# A minibinder against a Nitrospira MpsC domain

A lone arginine stood at one edge of the target site, beside a largely helical surface of leucine, valine, alanine and methionine. The target was the Na+-translocating membrane potential-generating system MpsC domain-containing protein from Nitrospira, possibly a single domain of it. All structures and effects on binding described here were inferred by computation, not observed in experiments.

Target sequence: MAQARNKADIEYAVMLAILNFHTEFMKSNYAHVRVQMSPDEIDVTLTRQGSVPAEMRLARSEEGCALLRQVHEAMFVSCEDILRERIEPVVERKVREMVTTLDPLSGQSRIAIRF

Starting binder, 91 residues: MEEALKKLLKKFDPTYVDALFKIFETLLKKLKEEKGKDIEIKVDEDGTIYINEDYELPIDENDDPMKIALYIALKAEGYSKEEIEELLNDN

Predicted structure:
């Protein structure tokens, strides 16, 4: 008989899906991915490996930070459906919404997956 | 920009092309709203980006689209091609 998945197993599977998604479609390398599951949401925190001088230069201004955030969101929207299709089988739930954010100064990004 | 989209879709992966064009739309809107600049981005059949008809860089579908966005944003800030390439080569 198949064993029911527990929270830790689901979080690990989501982490792997997120890493593979970012490598394949977002072309980014992250040093750390943290997945935290709650009843109605999965919160993913991605921390970049190192800094990119070009991003740091643009992030010196509010205008540059806003631009970086909007570009990050645009990239995510382009492949969001692919990630949804990979997450839903793992969590065995329908994803209602996914929202991504970027903090340009820290290089940390977040994905909120809502059910 | 729709003509450039069609040319790129014949050559590159559709997901990559879609990401590029969402980035281009974001950049053009932002530059117009914040700097009052009407910037024209063209892409030729070989995948080379031109900003206001000036040659800038070729596109490779293995390139990170964020790097292309950074290049365009820094160019709009007045950085030289050499300066931008230095800022993009982080190890």
């Amino acid at each position: 008989m198949a064993q029911a998945r527990n929270k830790a197993d689901i979080e690990y599977a989501v982490m792997l899906a997120i890493l593979n998604f970012h490598t394949e479609f977002m072309k980014s390398n992250y040093a750390h991915v943290r997945v935290q599951m709650s009843p109605d949401e999965i919160d993913v925190t991605l921390t970049r490996q190192g800094s990119v001088p070009a991003e740091m230069r643009l992030a010196r201004s509010e205008e540059g930070c806003a631009l970086l955030r909007q570009v990050h969101e645009a990239m995510f929207v382009s492949c969001e459906d692919i990630l949804r299709e990979r997450i839903e089988p793992v969590v065995e739930r329908k994803v209602r919404e996914m929202v991504t954010t970027l903090d340009p100064l820290s290089g940390q990004s977040r994905i909120a997956i809502r059910f | 920009m729709e003509e450039a989209l069609k040319k790129l879709l014949k050559k590159f992966d559709p997901t990559y092309v879609d990401a590029l064009f969402k980035i281009f739309e974001t950049l053009l809107k932002k530059l117009k709203e914040e700097k009052g600049k009407d910037i024209e981005i063209k892409v030729d059949e070989d995948g080379t980006i031109y900003i206001n008809e000036d040659y800038e860089l070729p596109i490779d579908e293995n390139d990170d689209p964020m790097k292309i966005a950074l290049y365009i944003a820094l160019k709009a800030e007045g950085y030289s091609k050499e300066e931008i390439e230095e800022l993009l080569n982080d190890n």

Initially, binder helix 2 lay along target Leu67, Val71 and Met75. Binder helices 3 and 4 met the target stretch from Pro53 to Leu58, which included that arginine, Arg57. Every substitution was made in the binder, and each variant was built on and compared with the current lead.

## The helical contact surface

Y16F + A73G was predicted to bind better than the starting design and became the current lead. Binder Tyr16 had made no stable contact, whereas Phe16, lacking the hydroxyl, settled against target Ala74, Met75 and Ser78. Gly73 only grazed target Leu58, against which alanine had packed. The binder also shifted position, so the gain could not be assigned to either substitution.

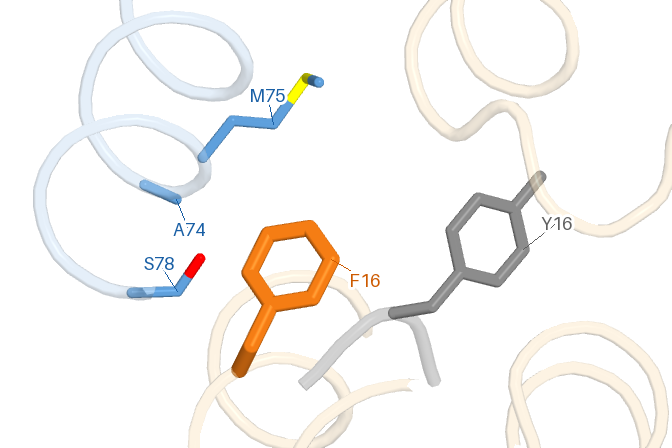
Y16F near target Ala74, Met75 and Ser78, with the old binder overlaid on the new pose (old side chain gray, new orange, target residues blue). Throughout, dashed lines are the polar contacts of just the one model drawn; the description keeps to bonds found in a majority of the models.

L27I + L87A came out far behind in the prediction. Binder Ile27 kept target Leu67 and added Val71. Ala87 formed a backbone hydrogen bond with target Ala54 but no longer reached Pro53, and the binder moved, taking its Phe16 off the target. Lost nonpolar bulk at position 87 was a plausible cause.

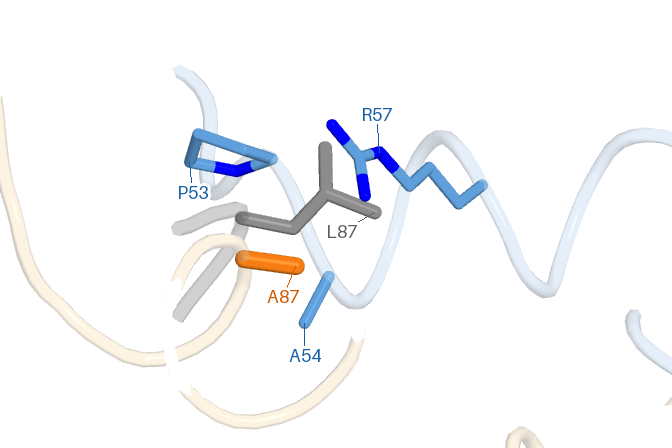
L87A beside target Pro53, Ala54 and Arg57.

L20Q + L27F + L70K + L74T was expected to reduce affinity sharply. No reliable binding arrangement emerged, leaving the new contacts unknown. Binder Leu20 had rested on target Val71, Leu27 on Leu67, and both Leu70 and Leu74 on Ala54 and Leu58. Polar or charged replacements probably suited these greasy surfaces poorly.

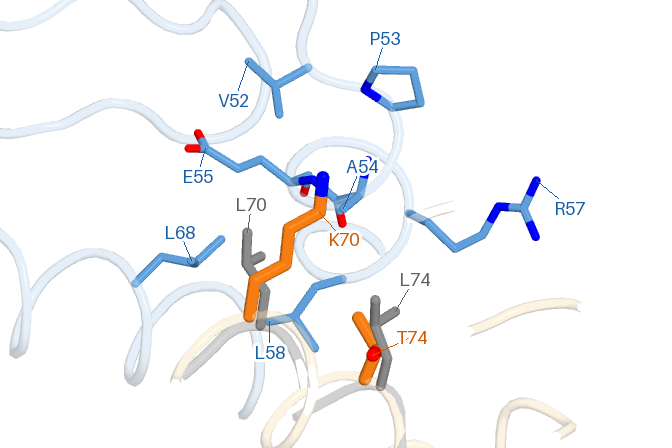
L70K and L74T overlaid on the earlier design's pose, with target Val52 to Glu55, Arg57, Leu58 and Leu68.

A69Y + L87I was predicted to bind worse. Binder Tyr69 extended alanine's contact with target Leu67 to Leu68 and Val71, but binder Leu20 and Phe24 lost their hold on that helix, perhaps displaced by the ring. Ile87, branched closer to the backbone than leucine, lost target Pro53.

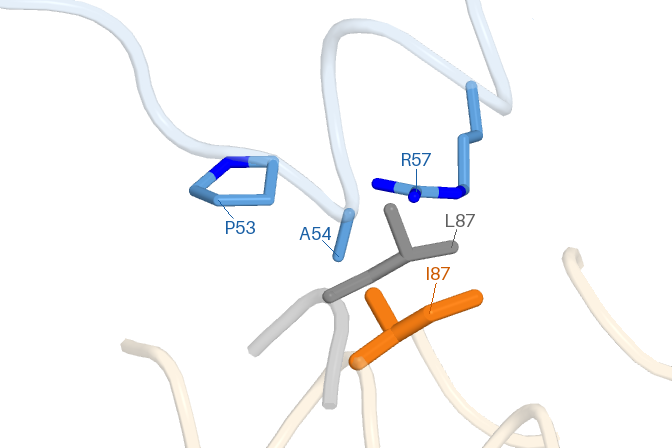
L87I beside target Pro53, Ala54 and Arg57.

D13S + A19V + K30F + L70M came out ahead in the prediction and became the current lead. Binder Lys30 had merely brushed target Glu63, whereas Phe30 lay across Glu63, Ala66, Leu67 and Gln70, a broad contact that may have driven the gain. Binder Met70 retained target Ala54, Glu55 and Leu58 but lost Leu68. Binder Val19 made only glancing contacts, and position 13 stayed off the target. The pose shifted again, removing binder Phe16's contacts.

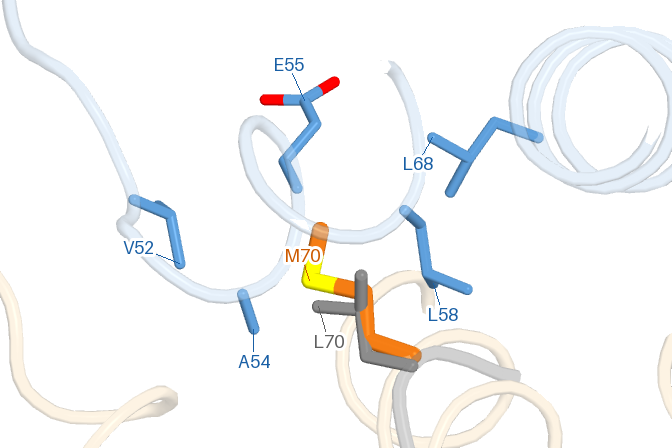
L70M among target Val52, Ala54, Glu55, Leu58 and Leu68.

K22Y + L27P + F30Y + L88F was predicted to bind far worse. Binder Tyr30 only skimmed target Ala66 and Gln70, giving up phenylalanine's close fit. Pro27 kept target Leu67 and Val71, but proline lacks a backbone hydrogen-bond donor and may have strained the binder helix. Binder Tyr22 added target Val77, while Phe88 stayed on Ala54.

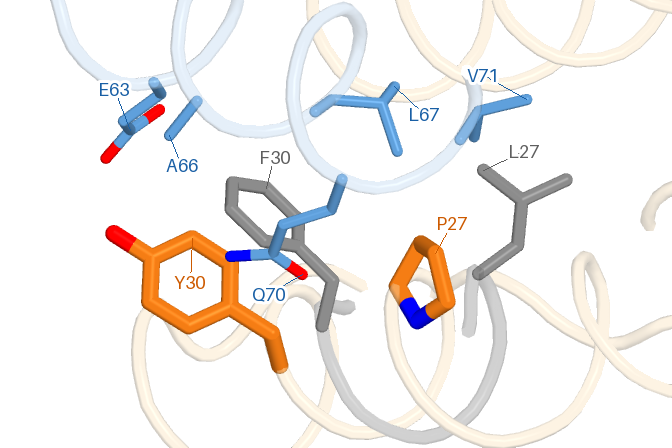
F30Y and L27P facing target Glu63, Ala66, Leu67, Gln70 and Val71.

## The Lys27 loop and Ser78 of the target

K22N + I23V + D63V + D64E came out about level in the prediction, and the current lead stood. Binder Asn22 traded lysine's packing on target Ala74 and Ser78 for a hydrogen bond to Ser78. Glu64, longer than aspartate, reached target Lys27 and Ser28. Binder Val23 preserved isoleucine's contacts with target Val71 and Met75, and position 63 remained marginal.

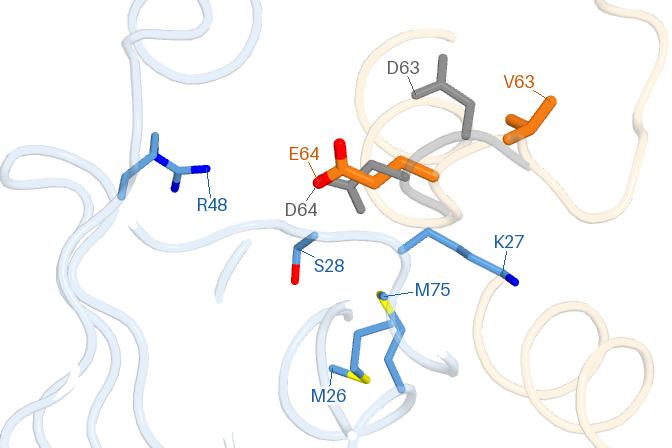
D64E and D63V near target Met26, Lys27, Ser28, Arg48 and Met75.

E2R + K22N + P58Y + D64E was expected to enhance affinity and became the current lead. Binder Asn22 again hydrogen-bonded to target Ser78, and Glu64 lay against the oppositely charged target Lys27. Binder Lys67 also gained target Val52. Neither Arg2 nor Tyr58 of the binder made stable contact. Because the preceding variant shared K22N + D64E, the difference lay in the accompanying substitutions, and the contacts did not clearly explain it.

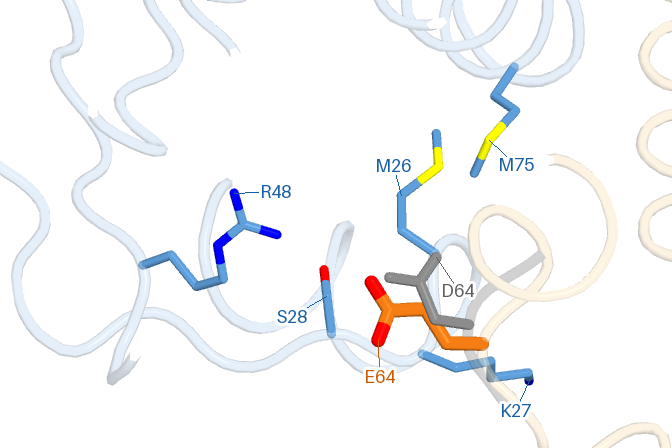
D64E near target Met26, Lys27, Ser28, Arg48 and Met75.

## The target's Pro53 patch and the interface rim

L31Y + E64L + L74M + L87I was predicted to bind much worse. Binder Met74 kept only target Leu58, releasing Ala54 and Arg57. Ile87 lost target Pro53 and the backbone hydrogen bond to Ala54, so both substitutions probably loosened the same patch. Binder Leu64 still met target Lys27 but offered no complementary charge. Position 31 remained peripheral.

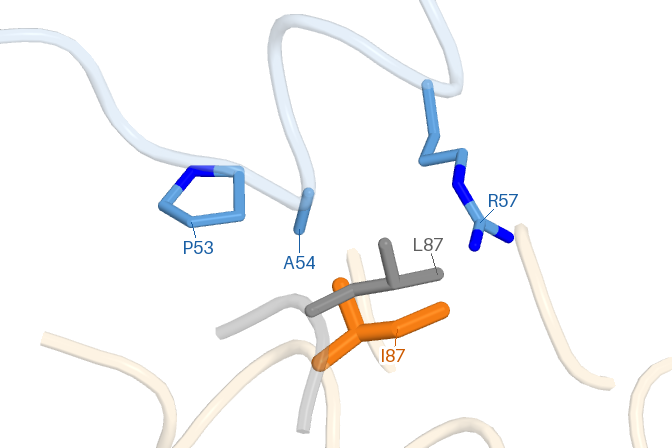
L87I beside target Pro53, Ala54 and Arg57.

V19A + E34Q + E61M + N91W also fell far behind in the prediction. The binder's terminal Asn91 had hydrogen-bonded to target Ser51 and rested on Pro53. Trp91 touched only Val52, and losing that polar anchor may have been costly. Binder Ala19 and Gln34 made contact with target Met75 and Glu63, respectively, while Met61 lost glutamate's faint contact with target Lys27.

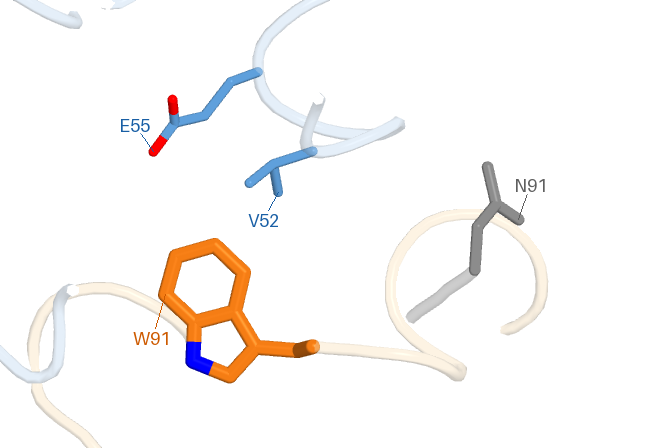
N91W near target Val52 and Glu55, with the old binder overlaid on the new pose.

## Around target Val71 and Met75

K35R + D63W + E64L + M66I was expected to reduce affinity greatly. Binder Met66 had spanned target Val71, His72 and Met75, but the shorter, stiffer Ile66 reached only Val71. Leu64 again removed the charge beside target Lys27, and binder Arg35 and Trp63 found no stable partner. Binder Glu34 also came close to target Glu63, a potentially repulsive pairing.

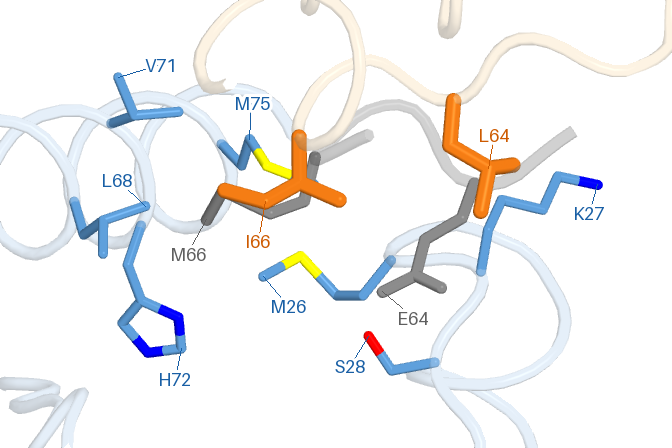
M66I and E64L with target Met26, Lys27, Ser28, Leu68, Val71, His72 and Met75.

I23V + A69I + L88I + D90S was predicted to bind far worse, and no dependable pose was obtained. Binder Ile23 and Ala69 had both packed on target Val71, Leu88 had met Ala54, and Asp90 had been peripheral. I23V had earlier appeared in a neutral variant, so crowding by Ile69 was a reasonable, though unproven, explanation.

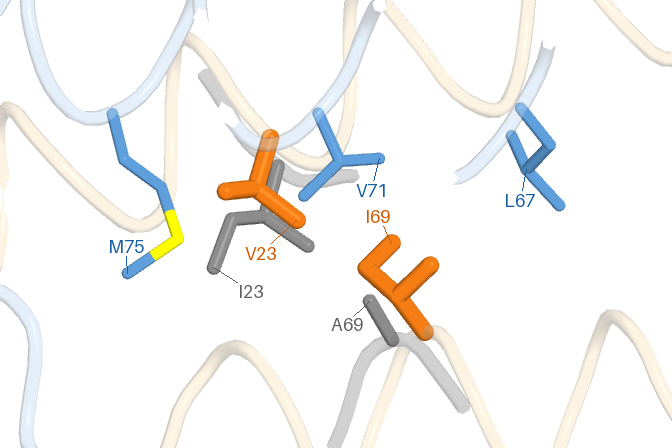
A69I and I23V near target Leu67, Val71 and Met75.

## Across the two target helices

V19I + N22K + F30I + L87I came out behind in the prediction. Binder Ile19 gained packing on target Phe25 and Met75, but Lys22 forfeited the hydrogen bond to Ser78, and Ile30 covered only Leu67 and Gln70. Binder Ile87 kept target Pro53 this time, yet lost its backbone hydrogen bond to Ala54. Binder Leu74 also left target Ala54 and Arg57.

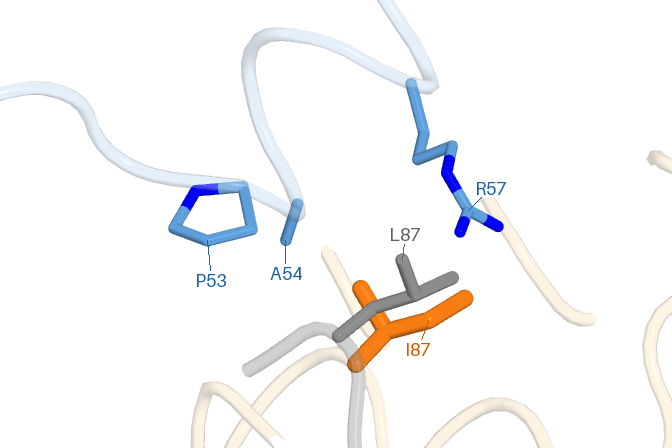
L87I beside target Pro53, Ala54 and Arg57.

L27I + D90S was expected to leave affinity about unchanged, and the current lead was kept. Binder Ile27 matched leucine's contacts with target Leu67 and Val71, while Ser90 shed only faint contacts with Ser51 and Val52. This tolerance suggested that L87A had been the costly half of L27I + L87A, although that pair was tested on an earlier lead.

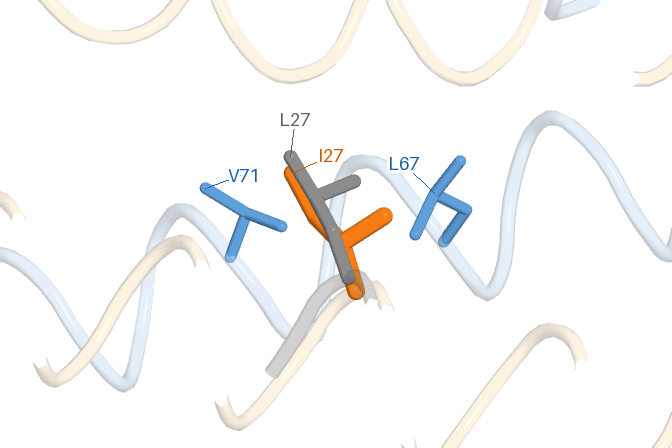
L27I facing target Leu67 and Val71.

M66Q + E77Q was predicted to bind worse. Binder Gln66 retained target Met75 but lost Val71 and His72, suggesting that a polar amide was a poor stand-in for methionine despite its similar length. Binder Gln77 gained a hydrogen bond to target Ser61, while binder Phe30 lost target Ala66 and Gln70.

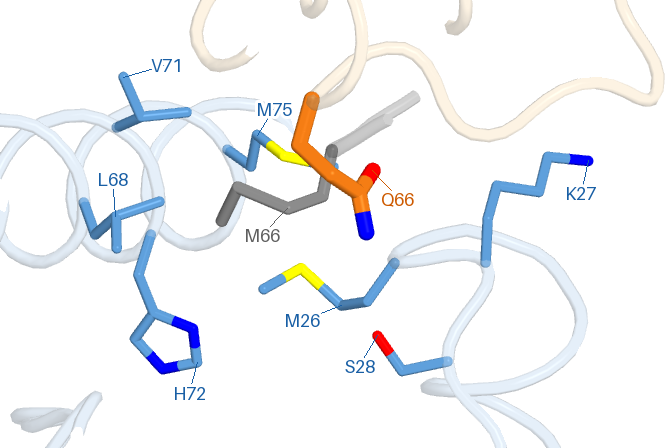
M66Q with target Met26, Lys27, Ser28, Leu68, Val71, His72 and Met75.

R2I + S13N + V19A + M70L came out far behind in the prediction. Binder Leu70 touched target Ala54 and Glu55 but missed Val52 and Leu58, which the flexible methionine had reached. Leucine had contacted Leu58 in earlier leads, so its fit appeared to depend on context. Binder Ala19 only grazed target Ser78, and Asn22 lost its hydrogen bond there. Positions 2 and 13 stayed off the target.

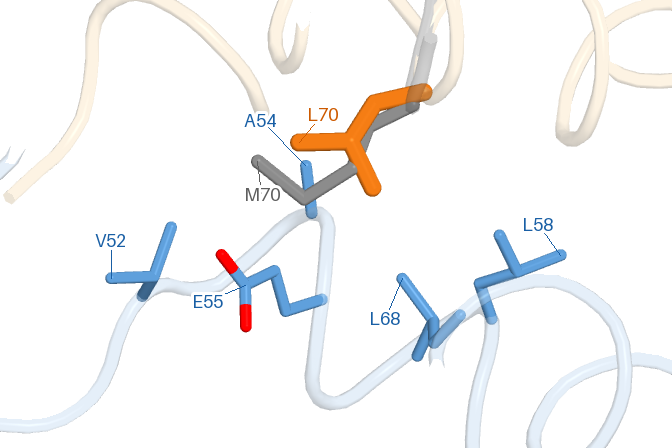
M70L among target Val52, Ala54, Glu55, Leu58 and Leu68.

## The complete interface

The best design carried E2R + D13S + Y16F + A19V + K22N + K30F + P58Y + D64E + L70M + A73G. It was predicted to bind far better than the starting design, with a confidently modelled interface.

Final sequence: MREALKKLLKKFSPTFVDVLFNIFETLLKFLKEEKGKDIEIKVDEDGTIYINEDYELYIDENDEPMKIAMYIGLKAEGYSKEEIEELLNDN

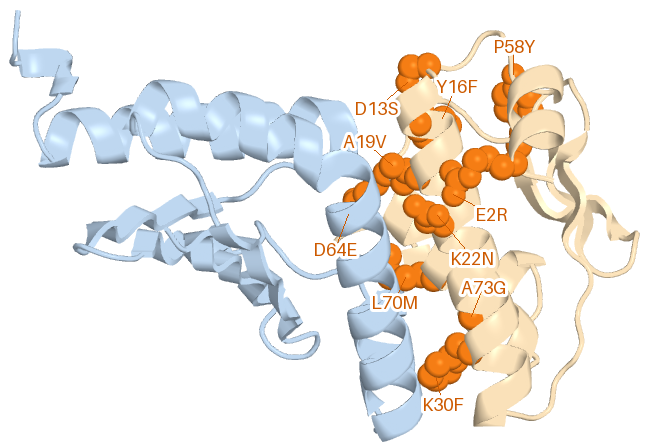
The final complex, with the target pale blue, the binder pale orange and side chains differing from the start shown as orange spheres.

Substitutions were always tested in groups, so preferences at single positions remained inferences. Along the target's Leu67, Val71 and Met75 surface, the predictions favored aliphatic side chains at binder positions 23 and 27, phenylalanine at 30, methionine at 66 and a small alanine at 69. Against target Val52 to Leu58, they favored binder Met70, Leu74 and Leu87.

At the rim, the favored design paired binder Asn22 with target Ser78, Glu64 with Lys27, Tyr79 with Arg57, and Asn91 with Ser51, although Tyr79 was never varied. The predictions disfavored variants with polar residues at binder positions 66, 70 or 74, added bulk at 69, or proline within helix 2. They also went against every variant that replaced binder Phe30, Leu87 or Asn91, or exchanged the acid at position 64 for leucine.